The target is a phage protein from Baoshanvirus.

Target sequence: MITEKQNHFIDVLESKGLEVIIEGNSVIVNDTEGNFTTMEFLEDDYIEFSDRHLRGKEFSLDQVHTLMVTILNKFRI

Starting minibinder: MSAARRARRRRRRRRRIALFAAFALRHLQLLLARGKSDAEITRVGRKLLRNFFEQNPDVDKEEQTRRVEEAIRRVLAERAQ

Folding the sequences together gives this model.
């Protein structure tokens, strides 16, 4: 079951034209050009990115601005 | 960082790797629904695979290629129906 903050985060991503696919707590975000990033929803509304330079860091969904900058930098938006 | 936390991260990563071809299939099906051409669907599927290998250099490339190429073929076959 996804939380309200997780749901809002997904809504923001979709509003930027990104596809969000969820399986359990695993999340993949795609554009239409074959670029993607993968993340895991964790407890207490934290997320973990698969991206190598972010590995080992957990981000709170309360840090939406930083998260969106990181994600959108991966995509040409 | 504890060994238990590191082990949990490895398990989550392995699961994401195992699900990649299924995610690729769903994405290519979305492109088909949006009216993208066979060539564009093929190009995007192969770019997804290339990006996956860049993010996951230790995966079995032959197996993942086989799975994604099968996903591409399946989506193109859906168009022909």

Every structure and binding outcome here is a computed prediction, with no affinity measurement behind it.

## Variant 1: R26N+H27V

Together, these swaps in the binder's first helix are expected to help greatly. The starting design has no reliable predicted placement on the target, whereas this one settles with Asn26 grazing target Ile21 and Val27 lightly touching target Asn30 and Thr32. Such faint contacts hardly explain the gain. Shorter side chains may let the helix approach more closely, though neither swap can be credited alone. The variant becomes the running best.

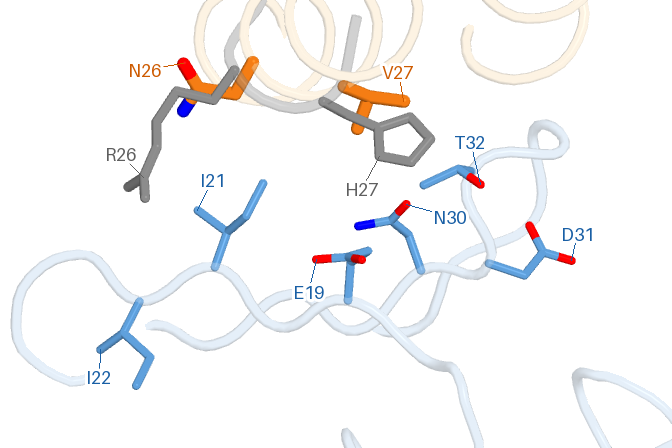
R26N+H27V near target Ile21, Asn30 and Thr32, with old side chains in gray, new ones in orange and target residues in blue. Dashes in these pictures mark polar contacts in a single prediction; the text follows the consensus of the predictions, so the two can differ.

## Variant 2: L31D

This swap is expected to hurt badly. Leu31, in the first helix, only brushes target Thr32, and aspartate makes no lasting contact with the target. That lost touch seems too small to explain the result. Aspartate favors helices much less than leucine and is costly to bury, so the damage may lie in the binder's own structure. Leu31 stays.

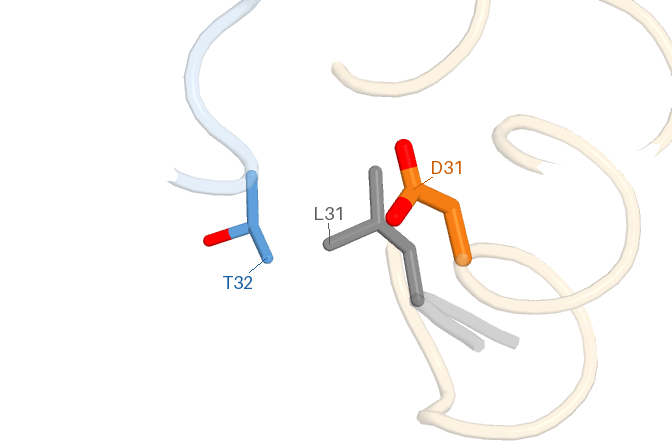
L31D beside target Thr32.

## Variant 3: N26K+V44S

The pair is expected to hurt a great deal. Lys26 rests against target Ile21 and adds a salt bridge to target Glu23, which looks attractive. In the second helix, however, Val44 sat against target Glu33, and serine only skims the target loop from Thr32 to Gly34. Either a looser fit there or the return of a long, positive side chain at position 26 could be responsible. Both swaps are dropped.

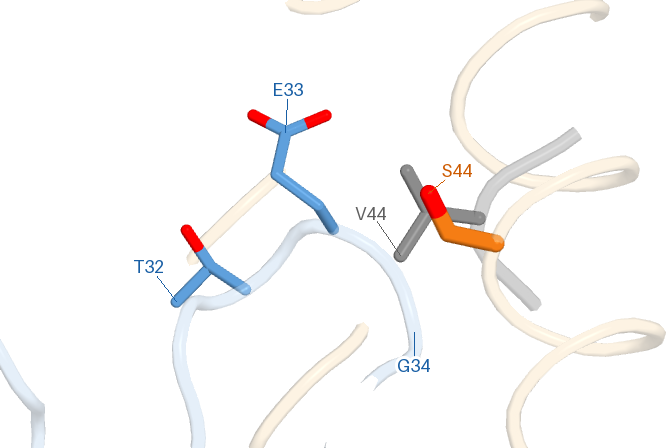
V44S at the target loop of Thr32, Glu33 and Gly34.

## Variant 4: R16Q+K47Y

These swaps are expected to hurt severely, and the binder no longer finds a dependable placement. In the running best, first-helix Arg16 forms a salt bridge with target Glu40 and a hydrogen bond with target Ser50, while second-helix Lys47 lies against target Gly34. Glutamine cannot supply the charge, and a tyrosine ring may crowd the loop, but their effects cannot be separated.

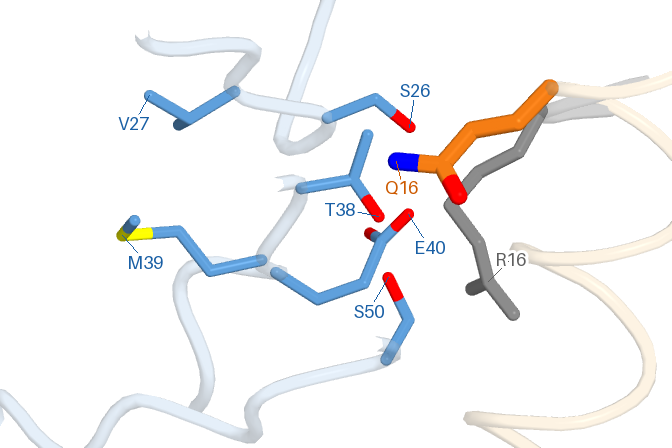
R16Q near target Thr38, Glu40 and Ser50, with the variant laid onto the earlier design's pose.

## Variant 5: R9E+L48F

This combination is expected to hurt. Arg9, early in the first helix, pairs with target Glu48, and glutamate replaces that attraction with a negative charge close to target Glu48 and Glu58. In the second helix, Phe48 keeps leucine's contacts with target Gly34 and Phe36 and also reaches target Ile28. Repulsion is a plausible cause, although the ring could be too bulky as well. Neither swap is kept.

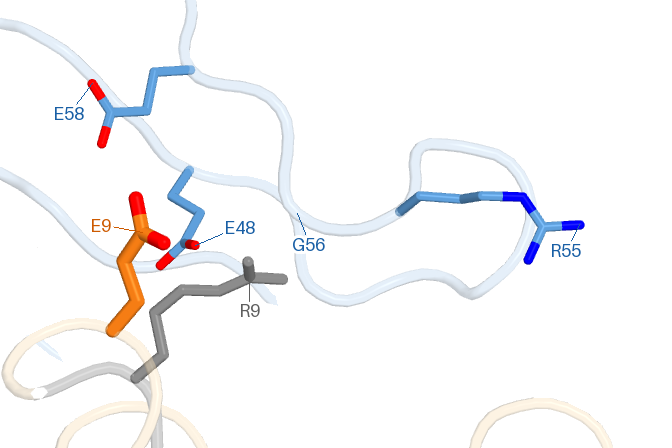
R9E near target Glu48 and Glu58.

## Variant 6: L48R

On its own, L48R is expected to hurt heavily. Binder Leu48 nestles against target Gly34 and Phe36, and with arginine there the complex cannot be modelled with confidence. An aromatic ring beside a glycine makes a natural seat for a nonpolar side chain. Arginine probably brings too much length and a charge that is expensive to strip of water.

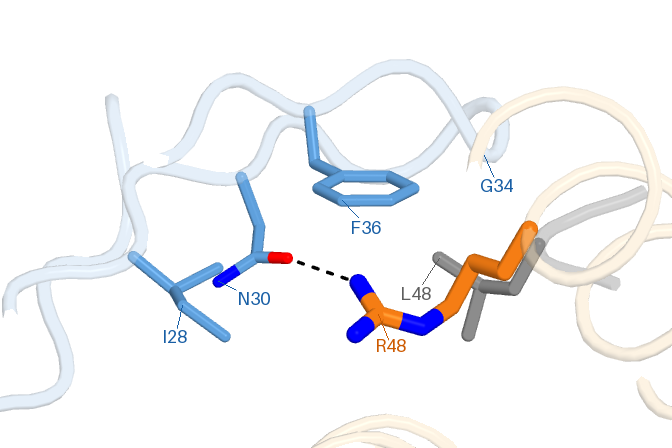
L48R beside target Gly34 and Phe36.

## Variant 7: L30A

Trimming this first-helix leucine is expected to hurt. Leu30 leans on target Glu19, while alanine is too short to keep any regular contact. Even a charged residue such as glutamate has a hydrocarbon stretch that leucine can cover, and losing that cover may explain the decline. The running best keeps Leu30.

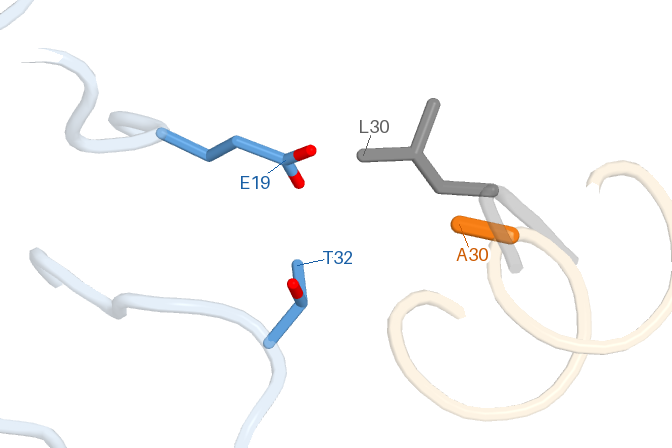
L30A near target Glu19 and Thr32.

## Variant 8: R12E+L48K

The two swaps are expected to hurt sharply, leaving the binder's placement uncertain. First-helix Arg12 had lain against target Glu40 and formed a salt bridge with target Glu48, so glutamate is a poor electrostatic match. Lys48 puts a charge where binder Leu48 met target Gly34 and Phe36. The result echoes L48R, although R12E may contribute too.

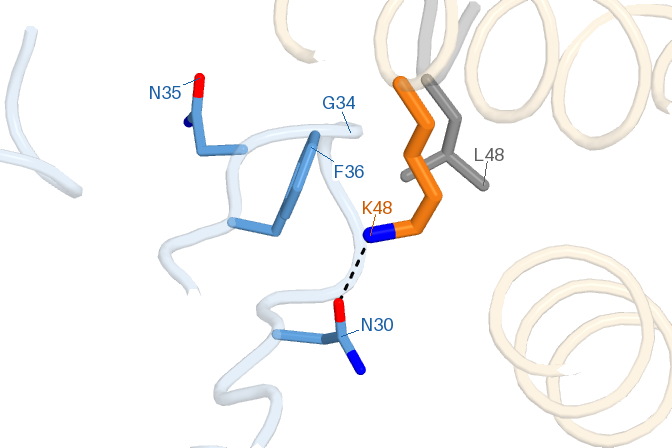
L48K beside target Gly34 and Phe36.

## Variant 9: V44L

Here a single swap is expected to hurt a lot. Binder Val44 fits against target Glu33, but with leucine no trustworthy arrangement emerges. Both residues are hydrophobic, so shape is the likely issue: leucine reaches farther and may push the second helix off the loop. Together with the serine variant, this suggests a close fit that suits valine.

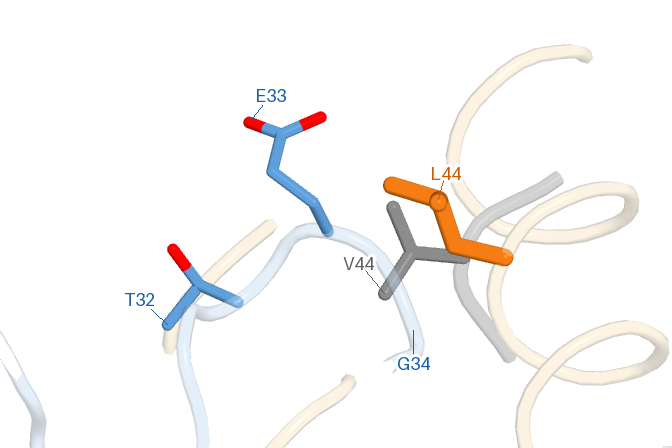
V44L at target Thr32, Glu33 and Gly34.

## Variant 10: R9K+L30F

This pair is expected to hurt. Binder Lys9 preserves the salt bridge to target Glu48, but Phe30 lies against target Thr32 instead of Glu19. Binder Arg34 also loses its salt bridge to target Glu19, and binder Arg16 its links to target Glu40 and Ser50. The ring may be disturbing how the first helix sits, though R9K cannot be cleared. Neither swap carries forward.

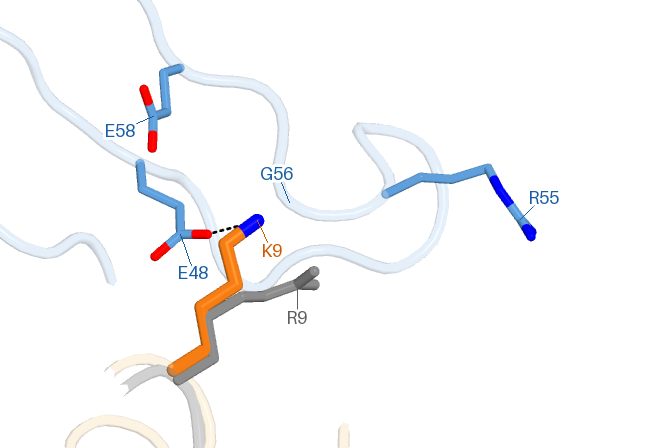
R9K near target Glu48 and Glu58.

## Variant 11: F23L

F23L is expected to help. In the middle of the first helix, Phe23 spanned target Ile21, Ile28, Asn30 and Phe36, and leucine keeps all of these except Ile21. Binder Leu19 gains contact with target Ser26, and binder Arg16 moves against target Arg55 despite their like charges. Binder Arg5 and Arg9 give up their salt bridges to target Glu58 and Glu48.

The smaller hydrophobic side chain may seat the helix better on the target's strands, outweighing those lost ion pairs. This variant is the new running best.

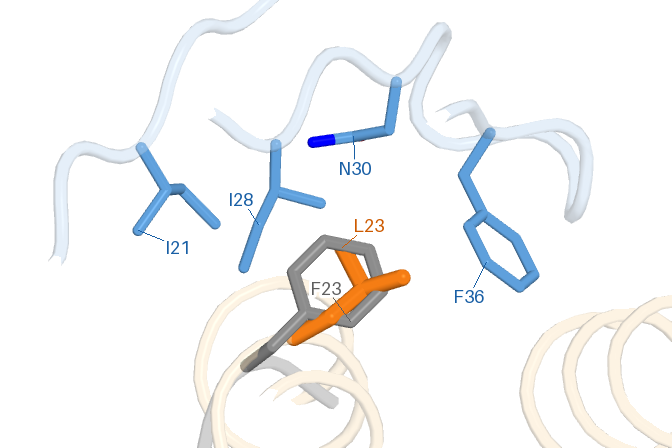
F23L against target Ile21, Ile28, Asn30 and Phe36.

## Variant 12: R16Y+L30K

Relative to the Leu23 design, these swaps are expected to hurt substantially. Tyr16 removes the like-charge encounter with target Arg55 and lies against target Thr38 and Ser50. Lys30 keeps contact with target Glu19 and adds target Ile21. Both look reasonable locally, but binder Leu19 loses its hold on target Glu23, Ser26 and Ile28, which may matter more. The running best is unchanged.

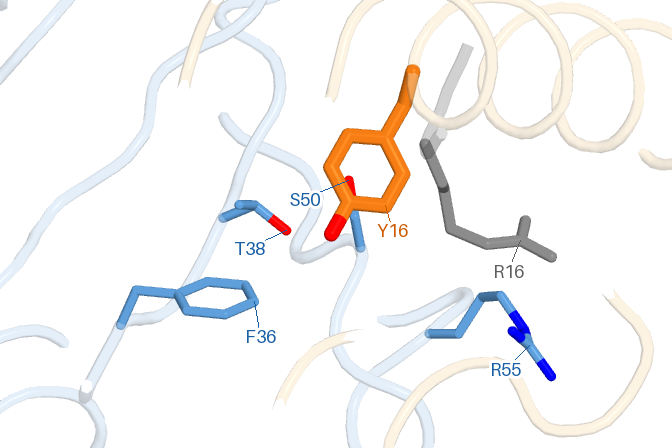
R16Y near target Thr38, Ser50 and Arg55.

## Variant 13: K36R+Q55E

This variant is expected to make little difference. In the binder's loop, Lys36 had no persistent partner, and arginine forms a salt bridge with target Glu33. At the end of the second helix, Glu55 retains glutamine's hydrogen bonds with target Arg52 and Arg55 and pairs with target Lys74, but also sits near negatively charged target Asp51. The attractions and repulsion may cancel, or exposed salt bridges may simply add little. The swaps are not adopted.

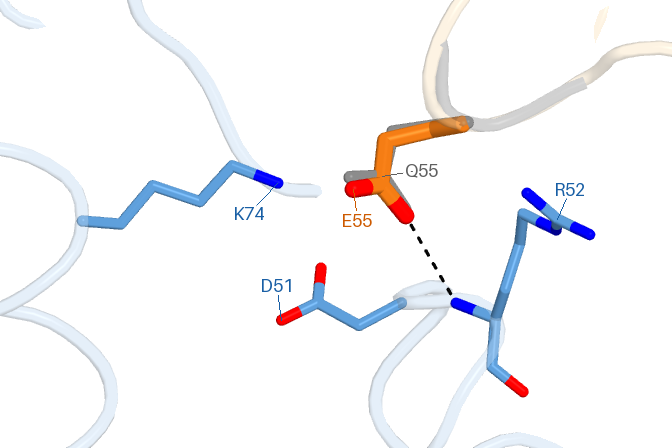
Q55E among target Asp51, Arg52 and Lys74.

## Variant 14: R43K

Although chemically conservative, R43K is expected to hurt. Second-helix Arg43 forms a salt bridge with target Glu33, whereas lysine holds no stable contact. Arginine's longer reach and broad guanidinium group probably let it engage a carboxylate that lysine misses. Arg43 is retained.

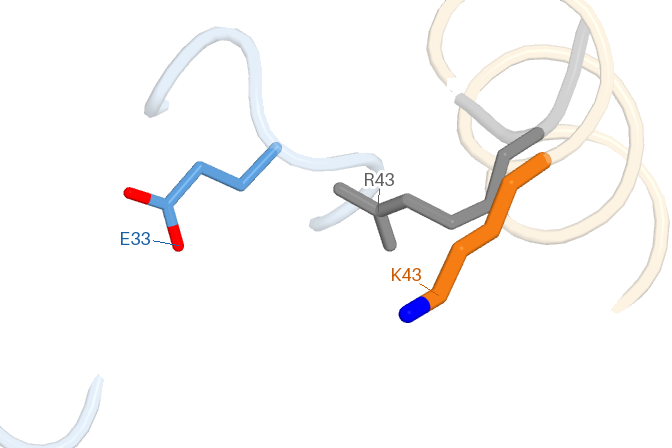
R43K beside target Glu33.

## Variant 15: N26A+Q55E

These swaps are expected to hurt considerably. Binder Ala26 still touches target Ile21, as asparagine did. Binder Glu55 again sits near target Asp51 and pairs with target Lys74, but this time the hydrogen bonds with target Arg52 and Arg55 disappear. Since Q55E was tolerated alongside K36R, suspicion falls on N26A or on this particular combination. The contacts at position 26 offer no explanation.

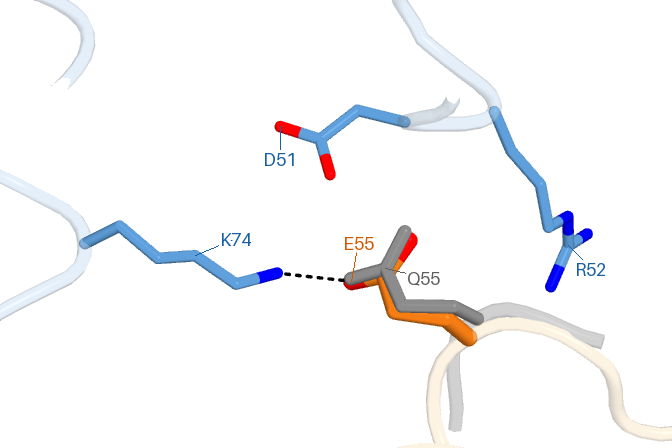
Q55E near target Asp51, Arg52 and Lys74.

## Variant 16: R16Y+Q64V

The combination is expected to hurt markedly. Binder Tyr16 leaves target Arg55, contacts target Ile28 and hydrogen-bonds to target Thr38. Position 64, in the third helix, stays clear of the target with either residue. Meanwhile, binder Arg43 loses target Glu33 and binder Asn51 loses target Asn35. Tyrosine may be reseating the binder unfavorably, as it may have in variant 12, but valine could also weaken the third helix.

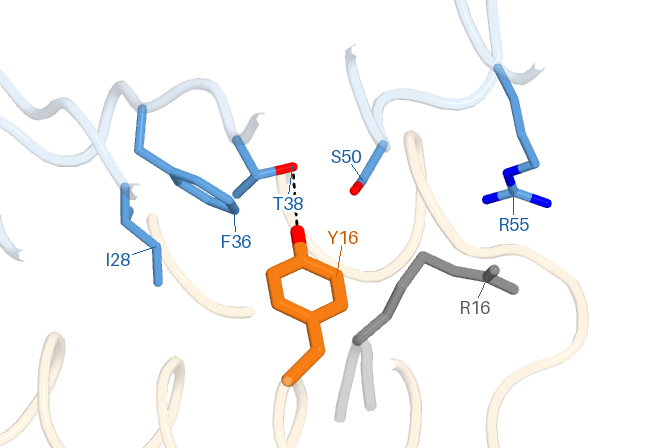
R16Y near target Ile28, Thr38 and Arg55.

## Variant 17: L48M+N56D

Together these are expected to hurt strongly. Binder Met48 keeps leucine's contacts with target Gly34 and Phe36, and Asp56, in the loop after the second helix, turns a hydrogen bond with target Arg55 into a salt bridge. Nothing at either site explains the drop. Farther away, binder Leu19 loses target Ser26 and Ile28, so a small change in seating may be responsible. Leu48 and Asn56 remain.

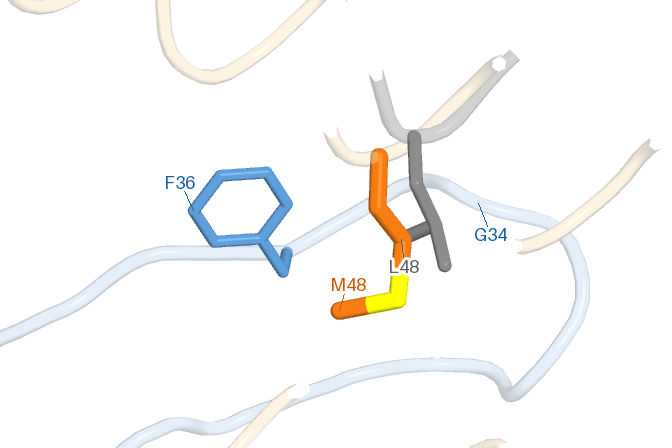
L48M against target Gly34 and Phe36.

## Variant 18: L19R+K36R

This pair is expected to hurt badly. First-helix Leu19 lay across target Glu23, Ser26 and Ile28, while arginine only grazes the first two. Binder Arg36 engages target Glu33 and the backbone of target Thr32, but the whole binder shifts and its Arg15 loses a hydrogen bond to target Ser26. K36R was tolerated in variant 13, so losing the hydrophobic contact at position 19 is the likelier cause.

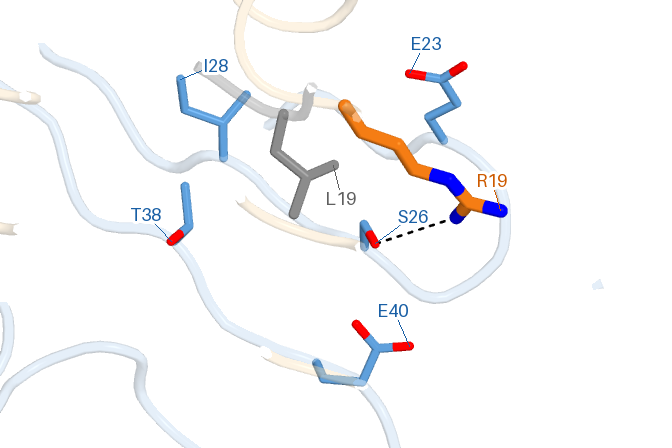
L19R near target Glu23, Ser26 and Ile28.

## The final design

The best design overall is variant 11, carrying F23L+R26N+H27V. It has a confidently modelled interface and is predicted to bind far better than the start.

Final sequence: MSAARRARRRRRRRRRIALFAALALNVLQLLLARGKSDAEITRVGRKLLRNFFEQNPDVDKEEQTRRVEEAIRRVLAERAQ

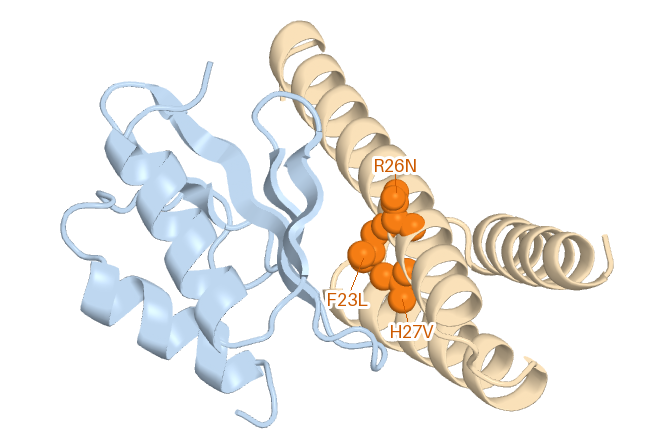
The whole final complex, with the target in pale blue, the binder in pale orange and the side chains that differ from the start as orange spheres.

## What this target wants

The predictions favor a close-fitting hydrophobic surface over target Ile28 and Phe36 and the neighboring Gly34. Binder Leu19, Phe20, Leu23, Leu48 and Phe52 supply it, with Leu30 against target Glu19 and Val44 against target Glu33. Size matters as much as hydrophobicity: leucine is preferred to phenylalanine at binder position 23 and to alanine at 30, while valine is preferred to leucine at 44. Asn26 and Val27 are favored as a pair, and Leu31 is worth keeping despite its slight contact.

Around that core, the models favor polar side chains that reach their partners. Binder Arg43 pairs with target Glu33, where lysine falls short. Binder Arg34 pairs with target Glu19, Arg15 hydrogen-bonds to target Ser26, and Asn51 to target Gly34 and Asn35. Binder residues 54 to 57 meet the target's Arg52 and Arg55. Every variant replacing binder Arg16 fares worse, though each also carries another swap.

The predictions argue against positive charge at binder position 48, aspartate at 31, extra bulk at 44 and probably arginine at 19. They also give little reason to chase extra salt bridges at the edge, since variants that add them while loosening the central contacts are expected to bind less well.